Mutating a nanobody against thiamine-phosphate synthase

Our target is a bacterial thiamine-phosphate synthase, an enzyme of vitamin B1 biosynthesis. The site is a patch of loops and helices, with both charged and nonpolar side chains, which the nanobody reaches through CDR2 and CDR3.

Target sequence: MSLHPFPYQLYLVISEADCMGRNFVKVAEQAILGGVDVIQLREKNSSTDSFLTKALQLIELTEKYSIPLIINDHVEVAEKINAAGIHVGNSDAAPTYLRQQTHLSKKIIGYSIEYLSQLDNEQTAVSDYLGISPVFSTDTKTDTVTEWGLEGIKTIRQLTDKPLVAIGHIHSGNAKEVINAGADCIAVVSAICGAPDPQKAAYQLKNEILK

Starting nanobody, our first working design: EVQLLESGGGLVQAGDSLRLSCAASGRTSSITIMGWFRQAPGKEREFVAAINWFPERSYYADSVKGRFTISRDNAKNTVYLQMNSLKPEDTAIYYCAAKTPSERLPISSPASWSYWGQGTQVTVSS

The predicted pose of the binder on its target:
């Protein structure tokens, strides 16, 4: 059962490495000022202590602007910093398990969808939003990962009323089409984190989404 | 248009408790955060506490942390400020405020808040 509405349109997924040597907290602040509604910290190769340190820096910023901070995968970190929520995939802690944890049971839970059959499972039922990834991918690297595309989003939308967060090579040039296909929220990494001016990039992307 | 109506102010002694209420009416569907500011004579309006509706999350100024608690009642579009262990320096006019998601300023900045009540006086005697 969903516990929260998910009324966000632009979702930043950030790691320190994605910021191209710039201060990632400053990049995140620029993104907020440009129109980002929610931020996820996602670090693939960080120790728990390193991840916690980065999470503590970001939570200070997101608290300042009252923007939700979502922690990717790391249950212990999400609990320790009192994050607004957590995002998990199929190889991570299950959404049903997270609803049983005292410190996370009432938080935002996001759940990645890799297969249509997941839409009927109990994990989806207790999640607040679904992550749809990748929407677009490079042709040279698609060996086992399914690209959803615009038609995949349309199919998912017909099968669920859950909030849909679309991610995967989305930028200002294609974001509107992704929304028109049925996504509620657009998530990006490099379109903002890698941009010369993250505030302007967020602003432009937000405008395309709201057209 | 959103209207905010405060109640619960008054005169109390140091160490006492007081509970403020703020009822929101009108087009409240765009409101994502409600909170409280206060203004003592001769001072600037300062942030006290706020509560986000979705996800539910509370924010406090350092000067009130541990003594004040903000909460809400969704059924009545009402927020409450429970003020415990009151001190003479808590004497001020307390203003209810509401914020929409379009404001990209720190929550401690009065400029980030779209709607304001008329205020209720809290006086704490020593």
């Amino acid at each position: 059962m969903s516990l929260h509405p998910f009324p966000y349109q632009l979702y930043l997924v950030i790691s320190e490495a994605d910021c191209m040597g710039r201060n990632f907290v400053k990049v995140a602040e620029q993104a907020i000022l440009g129109g980002v509604d929610v931020i996820q910290l996602r670090e693939k190769n960080s120790s728990t202590d390193s991840f916690l340190t980065k999470a503590l820096q970001l939570i200070e910023l997101t608290e300042k602007y009252s923007i939700p901070l979502i922690i990717n995968d790391h249950v212990e970190v999400a609990e320790k910093i009192n994050a607004a929520g957590i995002h998990v995939g199929n190889s991570d802690a299950a959404p049903t398990y997270l609803r049983q944890q005292t410190h996370l049971s009432k938080k935002i839970i996001g759940y990645s969808i890799e297969y249509l059959s997941q839409l009927d499972n109990e994990q989806t039922a207790v999640s607040d939003y679904l992550g749809i990834s990748p929407v677009f991918s490079t042709d040279t690297k698609t060996d086992t990962v399914t690209e959803w595309g615009l038609e995949g989003i349309k199919t998912i939308r017909q099968l669920t009323d859950k909030p849909l967060v679309a991610i995967g090579h989305i930028h200002s040039g294609n974001a509107k089409e992704v929304i028109n296909a049925g996504a509620d929220c657009i998530a990006v990494v490099s379109a903002i984190c890698g941009a010369p001016d993250p505030q302007k990039a967020a602003y432009q992307l937000k405008n395309e989404i709201l057209k | 248009e959103v209207q905010l109506l405060e109640s619960g102010g008054g005169l109390v002694q140091a160490g006492d408790s007081l509970r403020l209420s703020c009822a929101a009416s009108g087009r409240t569907s765009s409101i994502t955060i409600m909170g409280w500011f206060r203004q003592a004579p001769g001072k600037e309006r300062e942030f006290v506490a706020a509560i986000n509706w979705f996800p539910e999350r509370s924010y406090y100024a350092d000067s009130v942390k541990g003594r004040f608690t903000i909460s809400r009642d969704n059924a009545k579009n009402t927020v409450y400020l429970q003020m415990n262990s009151l001190k003479p320096e808590d004497t001020a006019i307390y203003y209810c405020a509401a914020k929409t998601p379009s404001e990209r300023l720190p929550i401690s900045s009065p400029a980030s808040w779209s709607y304001w009540g008329q205020g209720t006086q809290v006086t704490v005697s020593s």

Every structure and outcome here is computed by prediction, not measured. Numbering runs sequentially along each chain, with no antibody scheme, and residues are the binder's unless assigned to the target.

What is your verdict on Glu103Asp?

Result: Predicted to be strongly detrimental. This CDR3 glutamate has no lasting contact with the target, yet shortening it leaves the binder without a reliable pose. The contacts do not explain why.

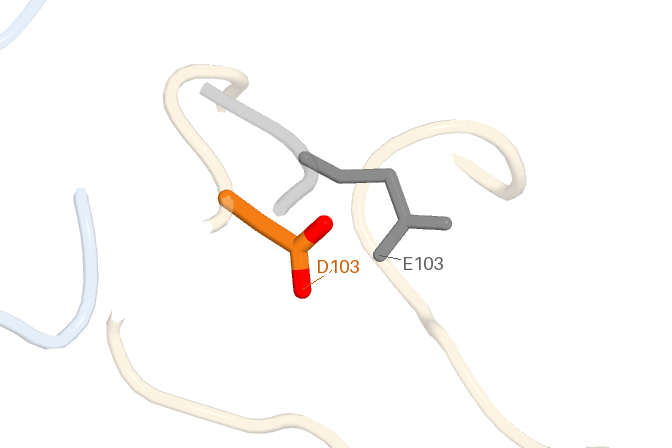
Glu103Asp, old side chain gray and new orange, with no target residue (blue in other close-ups) near enough to draw. These views use one predicted model apiece and draw its polar contacts as dashes; only those that persist from model to model count as bonds in the text.

Does Pro106Ser make a better or a worse binder?

Result: A much worse one, by prediction. Pro106 in CDR3 rests against target Lys64 and Tyr65, whereas the serine mutant cannot be placed confidently. Serine probably gives up both nonpolar surface and loop stiffness.

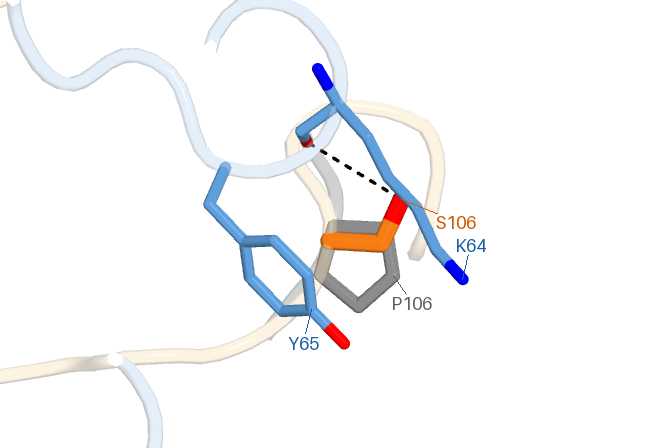
Pro106Ser beside target Lys64 and Tyr65.

Does Arg57Phe weaken binding?

Result: Yes, predicted binding falls sharply. Arg57 in CDR2 forms a salt bridge with target Glu63 and a hydrogen bond to the backbone of target Asn82. A phenyl ring can make neither, which may be why no convincing pose emerges.

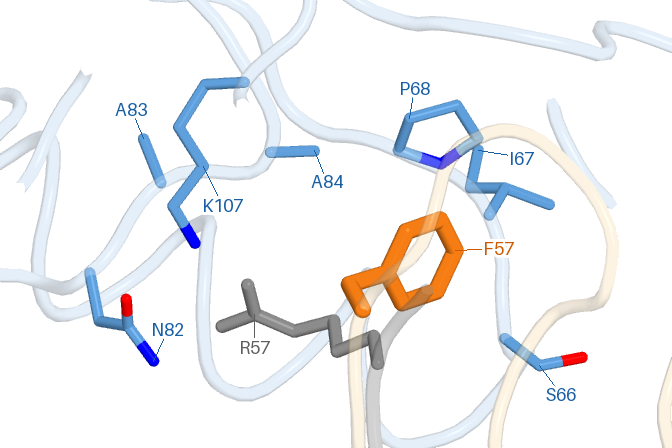
Arg57Phe near target Asn82, Ala84 and Lys107.

Are Arg57Met, Leu105Met and Pro106Glu together likely to reinforce the interaction?

Result: No, they are expected to undermine it. Met57 trades arginine's polar bonds for contact with target Ala84, and position 105 still just grazes target Tyr65. Glu106 keeps proline's partners and adds a salt bridge to target Lys64. Elsewhere, Phe54 reaches target His4 and Arg104 reaches target Ile32, but Phe54 loses its backbone hydrogen bond to target Tyr8. New contacts, then, need not add up to a gain.

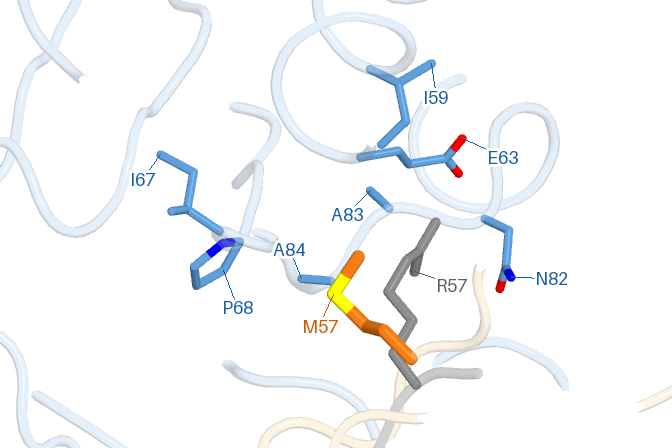
Arg57Met near target Glu63, Asn82 and Ala84.

Do Arg57Tyr, Glu103Asp and Ser112Asn affect binding?

Result: They seem to: modelled binding weakens greatly, and the pose is uncertain. Arginine's salt bridge is removed, while neither Glu103 nor Ser112 has a steady contact to lose. Glu103Asp has already hurt alone, so we cannot single out tyrosine.

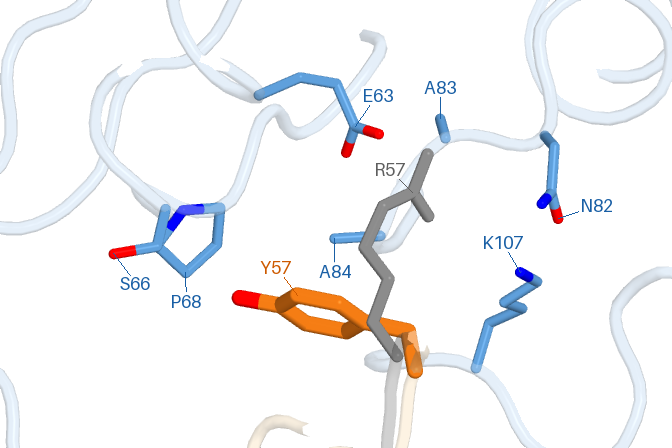
Arg57Tyr, overlaid on the earlier pose, near target Glu63 and Asn82.

Your verdict on Arg57Phe, Tyr59Thr and Ile107Tyr?

Result: Highly detrimental in the prediction, with no dependable pose. Tyr59 in CDR2 lies against target Glu63 and Ser66, and threonine offers less surface. Ile107 in CDR3 bonds backbone to backbone with target Lys64, which a bulkier side chain might disturb. Still, Arg57Phe alone could account for the loss.

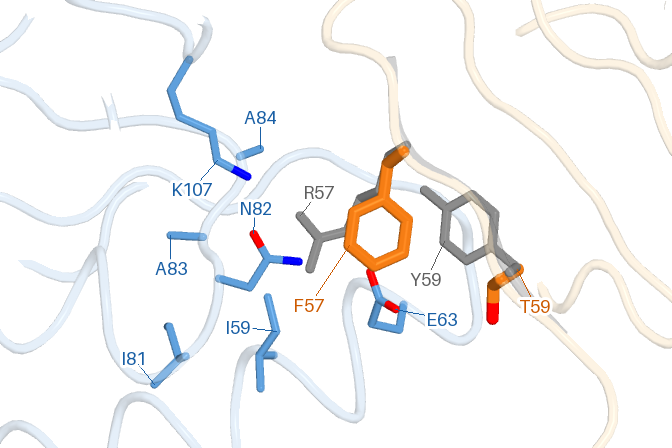
Arg57Phe and Tyr59Thr, overlaid on the earlier pose, near target Glu63 and Asn82.

Is the binder better or worse with Arg57Lys and Arg104Tyr?

Result: Predicted to be far worse, and its placement is unresolved. Arg104 in CDR3 pairs with target Asp37 and donates a hydrogen bond to the backbone of target Gly35. Tyrosine lacks that charge, while lysine at 57 keeps the charge but loses arginine's branched hydrogen-bonding tip. Either could matter.

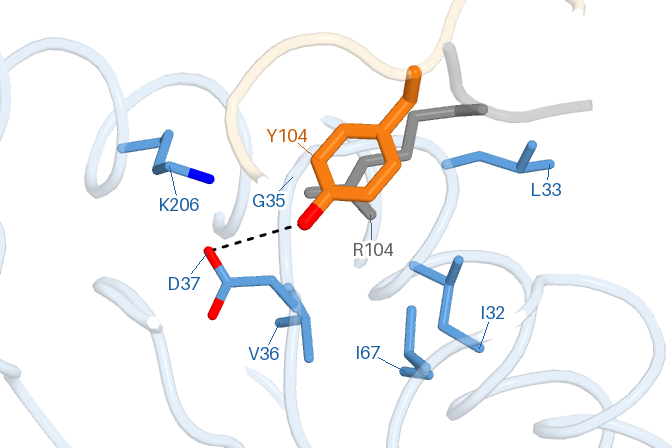
Arg104Tyr near target Gly35, Asp37 and Lys206.

Do Pro55Ile, Tyr59His and Pro106Asn weaken binding?

Result: Yes, the computed loss is large, and no pose is trustworthy. Pro55 in CDR2 sits against target Ile108, and Tyr59 and Pro106 also supply packing. Replacing both prolines may loosen both loops.

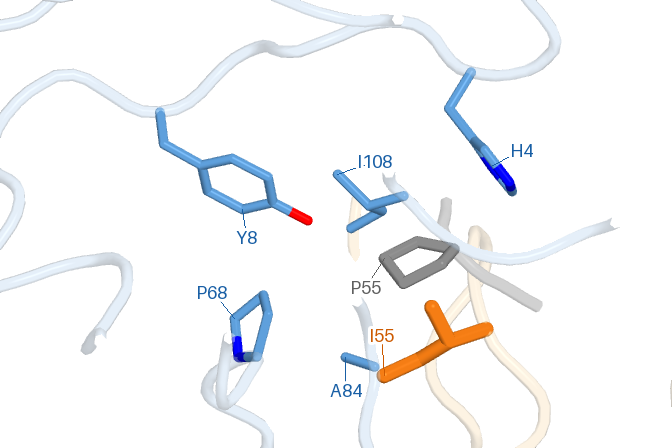
Pro55Ile near target Ala84 and Ile108.

Is Phe54Leu likely to reinforce the interaction?

Result: No, it is expected to undermine it severely. Phe54 in CDR2 leans on target Pro5 and bonds through its backbone to target Tyr8. Leucine is also nonpolar yet yields no clear pose, suggesting that size or a flat ring matters here.

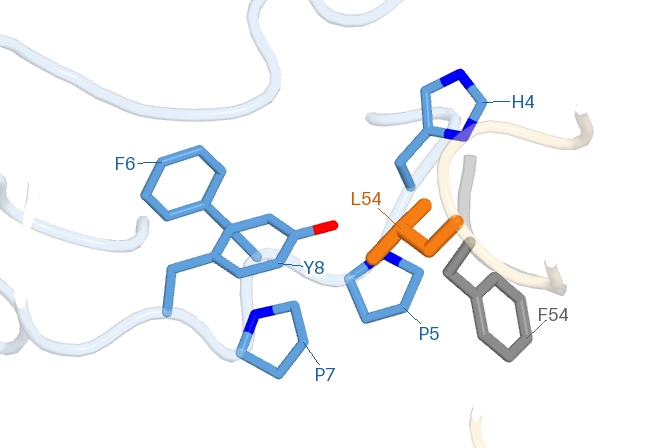
Phe54Leu, overlaid on the earlier pose, near target Pro5 and Tyr8.

Do Phe54Trp and Glu56Asp affect binding?

Result: They seem to: predicted binding improves, and both enter the working design. Trp54 lacks the earlier backbone hydrogen bond but spreads across target Pro5, Phe6, Pro7, Tyr8, Ile108 and Asp128, while Trp53 gains contact with target Leu3. Position 56 has no steady partner before or after. The larger ring is the likelier cause, though it is not tested alone.

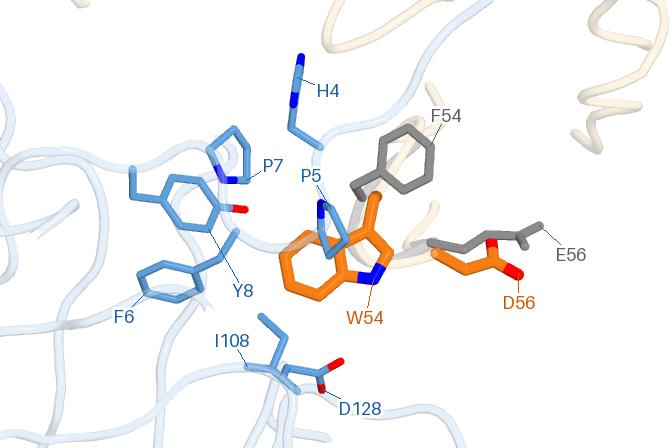
Phe54Trp and Glu56Asp with target Pro5, Tyr8, Ile108 and Asp128.

What is the verdict on Tyr59Phe with Arg104Asp?

Result: Very detrimental, as modelled, with no settled pose. Tyr59 loses only its hydroxyl, but position 104 turns negative beside its former partner, target Asp37. Repulsion is a plausible cause, although the mutations are not separated.

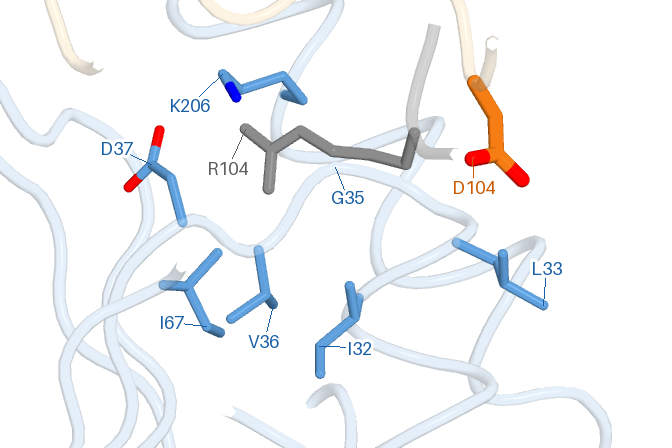
Arg104Asp near target Asp37 and Lys206.

Does Arg57His give a better or a worse binder?

Result: A better one, by prediction, so it joins the working design. Histidine replaces the salt bridge to target Glu63 with a hydrogen bond and nestles against that residue and target Asn82. Being mostly neutral, it probably eases the repulsion between arginine and target Lys107. The backbone of Asp56 now bonds to that lysine, while Trp53 lets go of target Leu3.

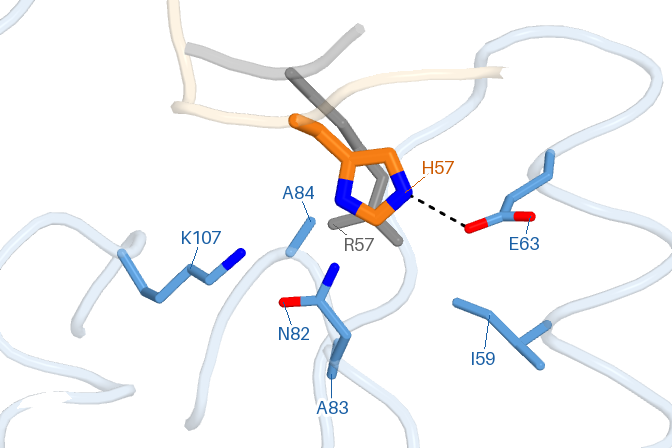
Arg57His among target Glu63, Asn82 and Lys107.

Do Trp53Pro, Trp54Phe and Asp56Tyr weaken binding?

Result: Yes, predicted binding drops steeply, and the pose becomes doubtful. The mutant removes Trp54, with its broad packing and its current hydrogen bond to target His4. Trp53 has no steady contact, but proline there, or tyrosine at 56, might distort the backbone that meets target Lys107.

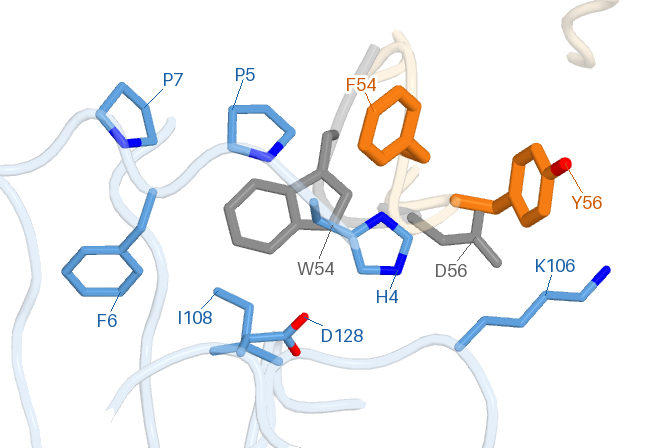
Trp54Phe and Asp56Tyr, overlaid on the earlier pose, near target His4, Lys106 and Asp128.

Are His57Arg and Glu103Asp likely to reinforce the interaction?

Result: No, they are expected to undermine it badly, leaving no credible pose. Restoring arginine presumably returns positive charge beside target Lys107. But earlier working designs hold a pose with arginine, so Glu103Asp probably contributes.

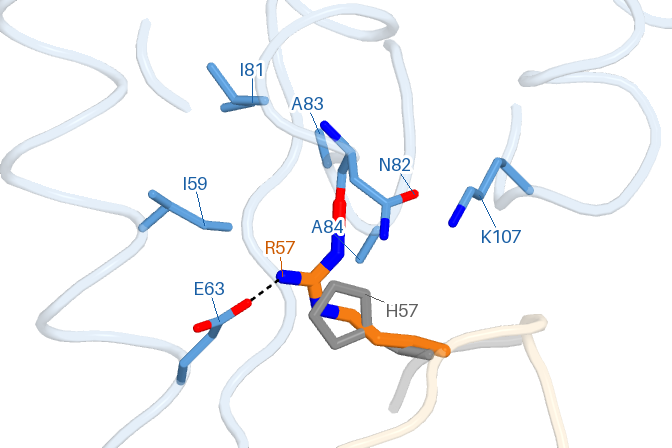
His57Arg near target Glu63, Asn82 and Lys107.

Does Pro106Val affect binding?

Result: It seems to: computed binding weakens greatly. Valine still touches target Tyr65 but loses target Lys64. Over in CDR2, Trp54 loses packing with target Pro7 and Tyr8, and His57 with target Glu63. Proline may therefore help seat the whole binder.

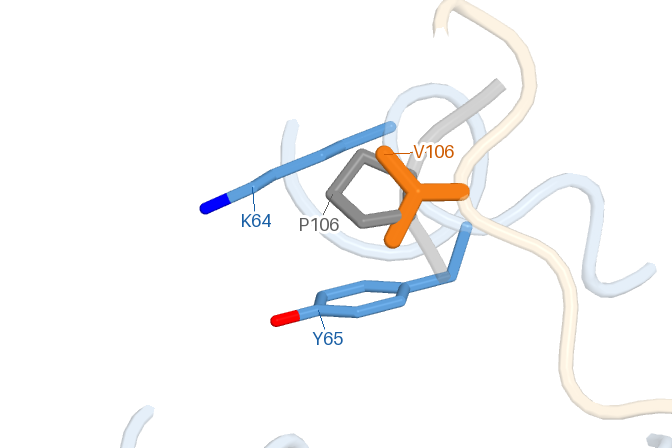
Pro106Val beside target Lys64 and Tyr65.

Your verdict on Arg104Tyr, Leu105Ser and Ile107Leu?

Result: Predicted to be severely detrimental, with no reliable placement. Arg104 by now bonds to the backbone of target Gly35 and Val36 as well as pairing with target Asp37, so its removal is the leading suspect. Leu105 only brushes target Tyr65, but Ile107 engages target Lys64 and Ser66, and its replacement may share the blame.

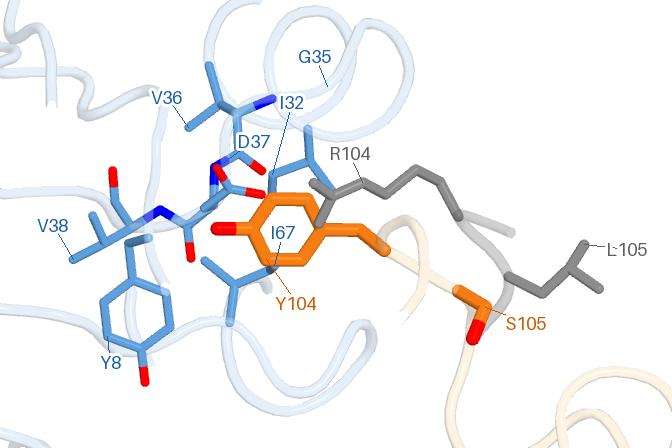
Arg104Tyr and Leu105Ser, overlaid on the earlier pose, near target Gly35, Val36 and Asp37.

Do Trp53Met, His57Asn and Glu103Asp make a better or a worse binder?

Result: A better one, as modelled, and all three are kept. Asn57 exchanges histidine's bond to target Glu63 for hydrogen bonds to target Lys107 and the backbone of target Asn82, as suits an amide that can both accept and donate. The pose shifts: Trp54 leaves target Pro5, Phe6 and Pro7 for target Lys106 and Lys107, and gains a hydrogen bond to target Asp128. Positions 53 and 103 still lack steady contacts, and no single mutation can claim the gain. Notice that Glu103Asp, damaging earlier, is tolerated here, for reasons the contacts do not reveal.

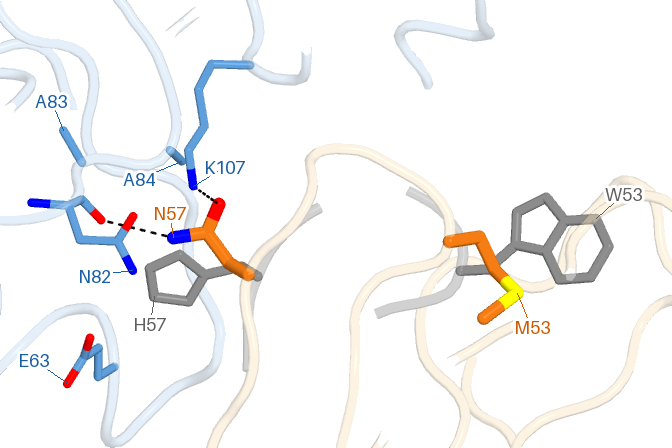
His57Asn and Trp53Met, with target Glu63, Asn82 and Lys107.

This mutant is the best overall. It carries Trp53Met, Phe54Trp, Glu56Asp, Arg57Asn and Glu103Asp, has a confidently modelled interface, and is predicted to bind far better than the start.

Final sequence: EVQLLESGGGLVQAGDSLRLSCAASGRTSSITIMGWFRQAPGKEREFVAAINMWPDNSYYADSVKGRFTISRDNAKNTVYLQMNSLKPEDTAIYYCAAKTPSDRLPISSPASWSYWGQGTQVTVSS

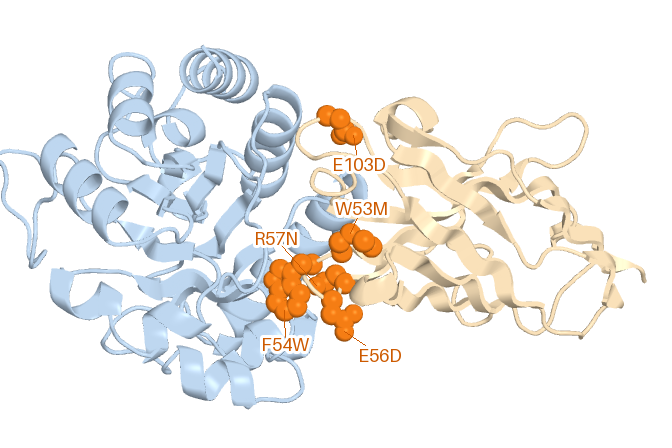
The final complex, target pale blue and binder pale orange, with side chains changed from the start as orange spheres.

So what does this target want? In CDR2, the predictions favor a large aromatic at 54, with tryptophan reaching target His4, Lys106, Lys107 and Asp128, supported by Pro55 against target Ile108 and by the backbone bonds of Asp56. At 57 they favor a compact, largely neutral hydrogen-bonding side chain, histidine or asparagine, near target Asn82 and Lys107.

In CDR3 they favor proline at 106, against target Lys64 and Tyr65. Arg104 and Ile107, like Tyr59 in CDR2, look worth keeping, though they are only ever changed alongside other residues. In the final pose, Arg104 lies along target Leu33 to Gly35, while Ser102 bonds to target Asp37. The predictions argue against leucine at 54, phenylalanine at 57, replacing Pro106, and assuming that a position without contacts, such as 103, is free to change.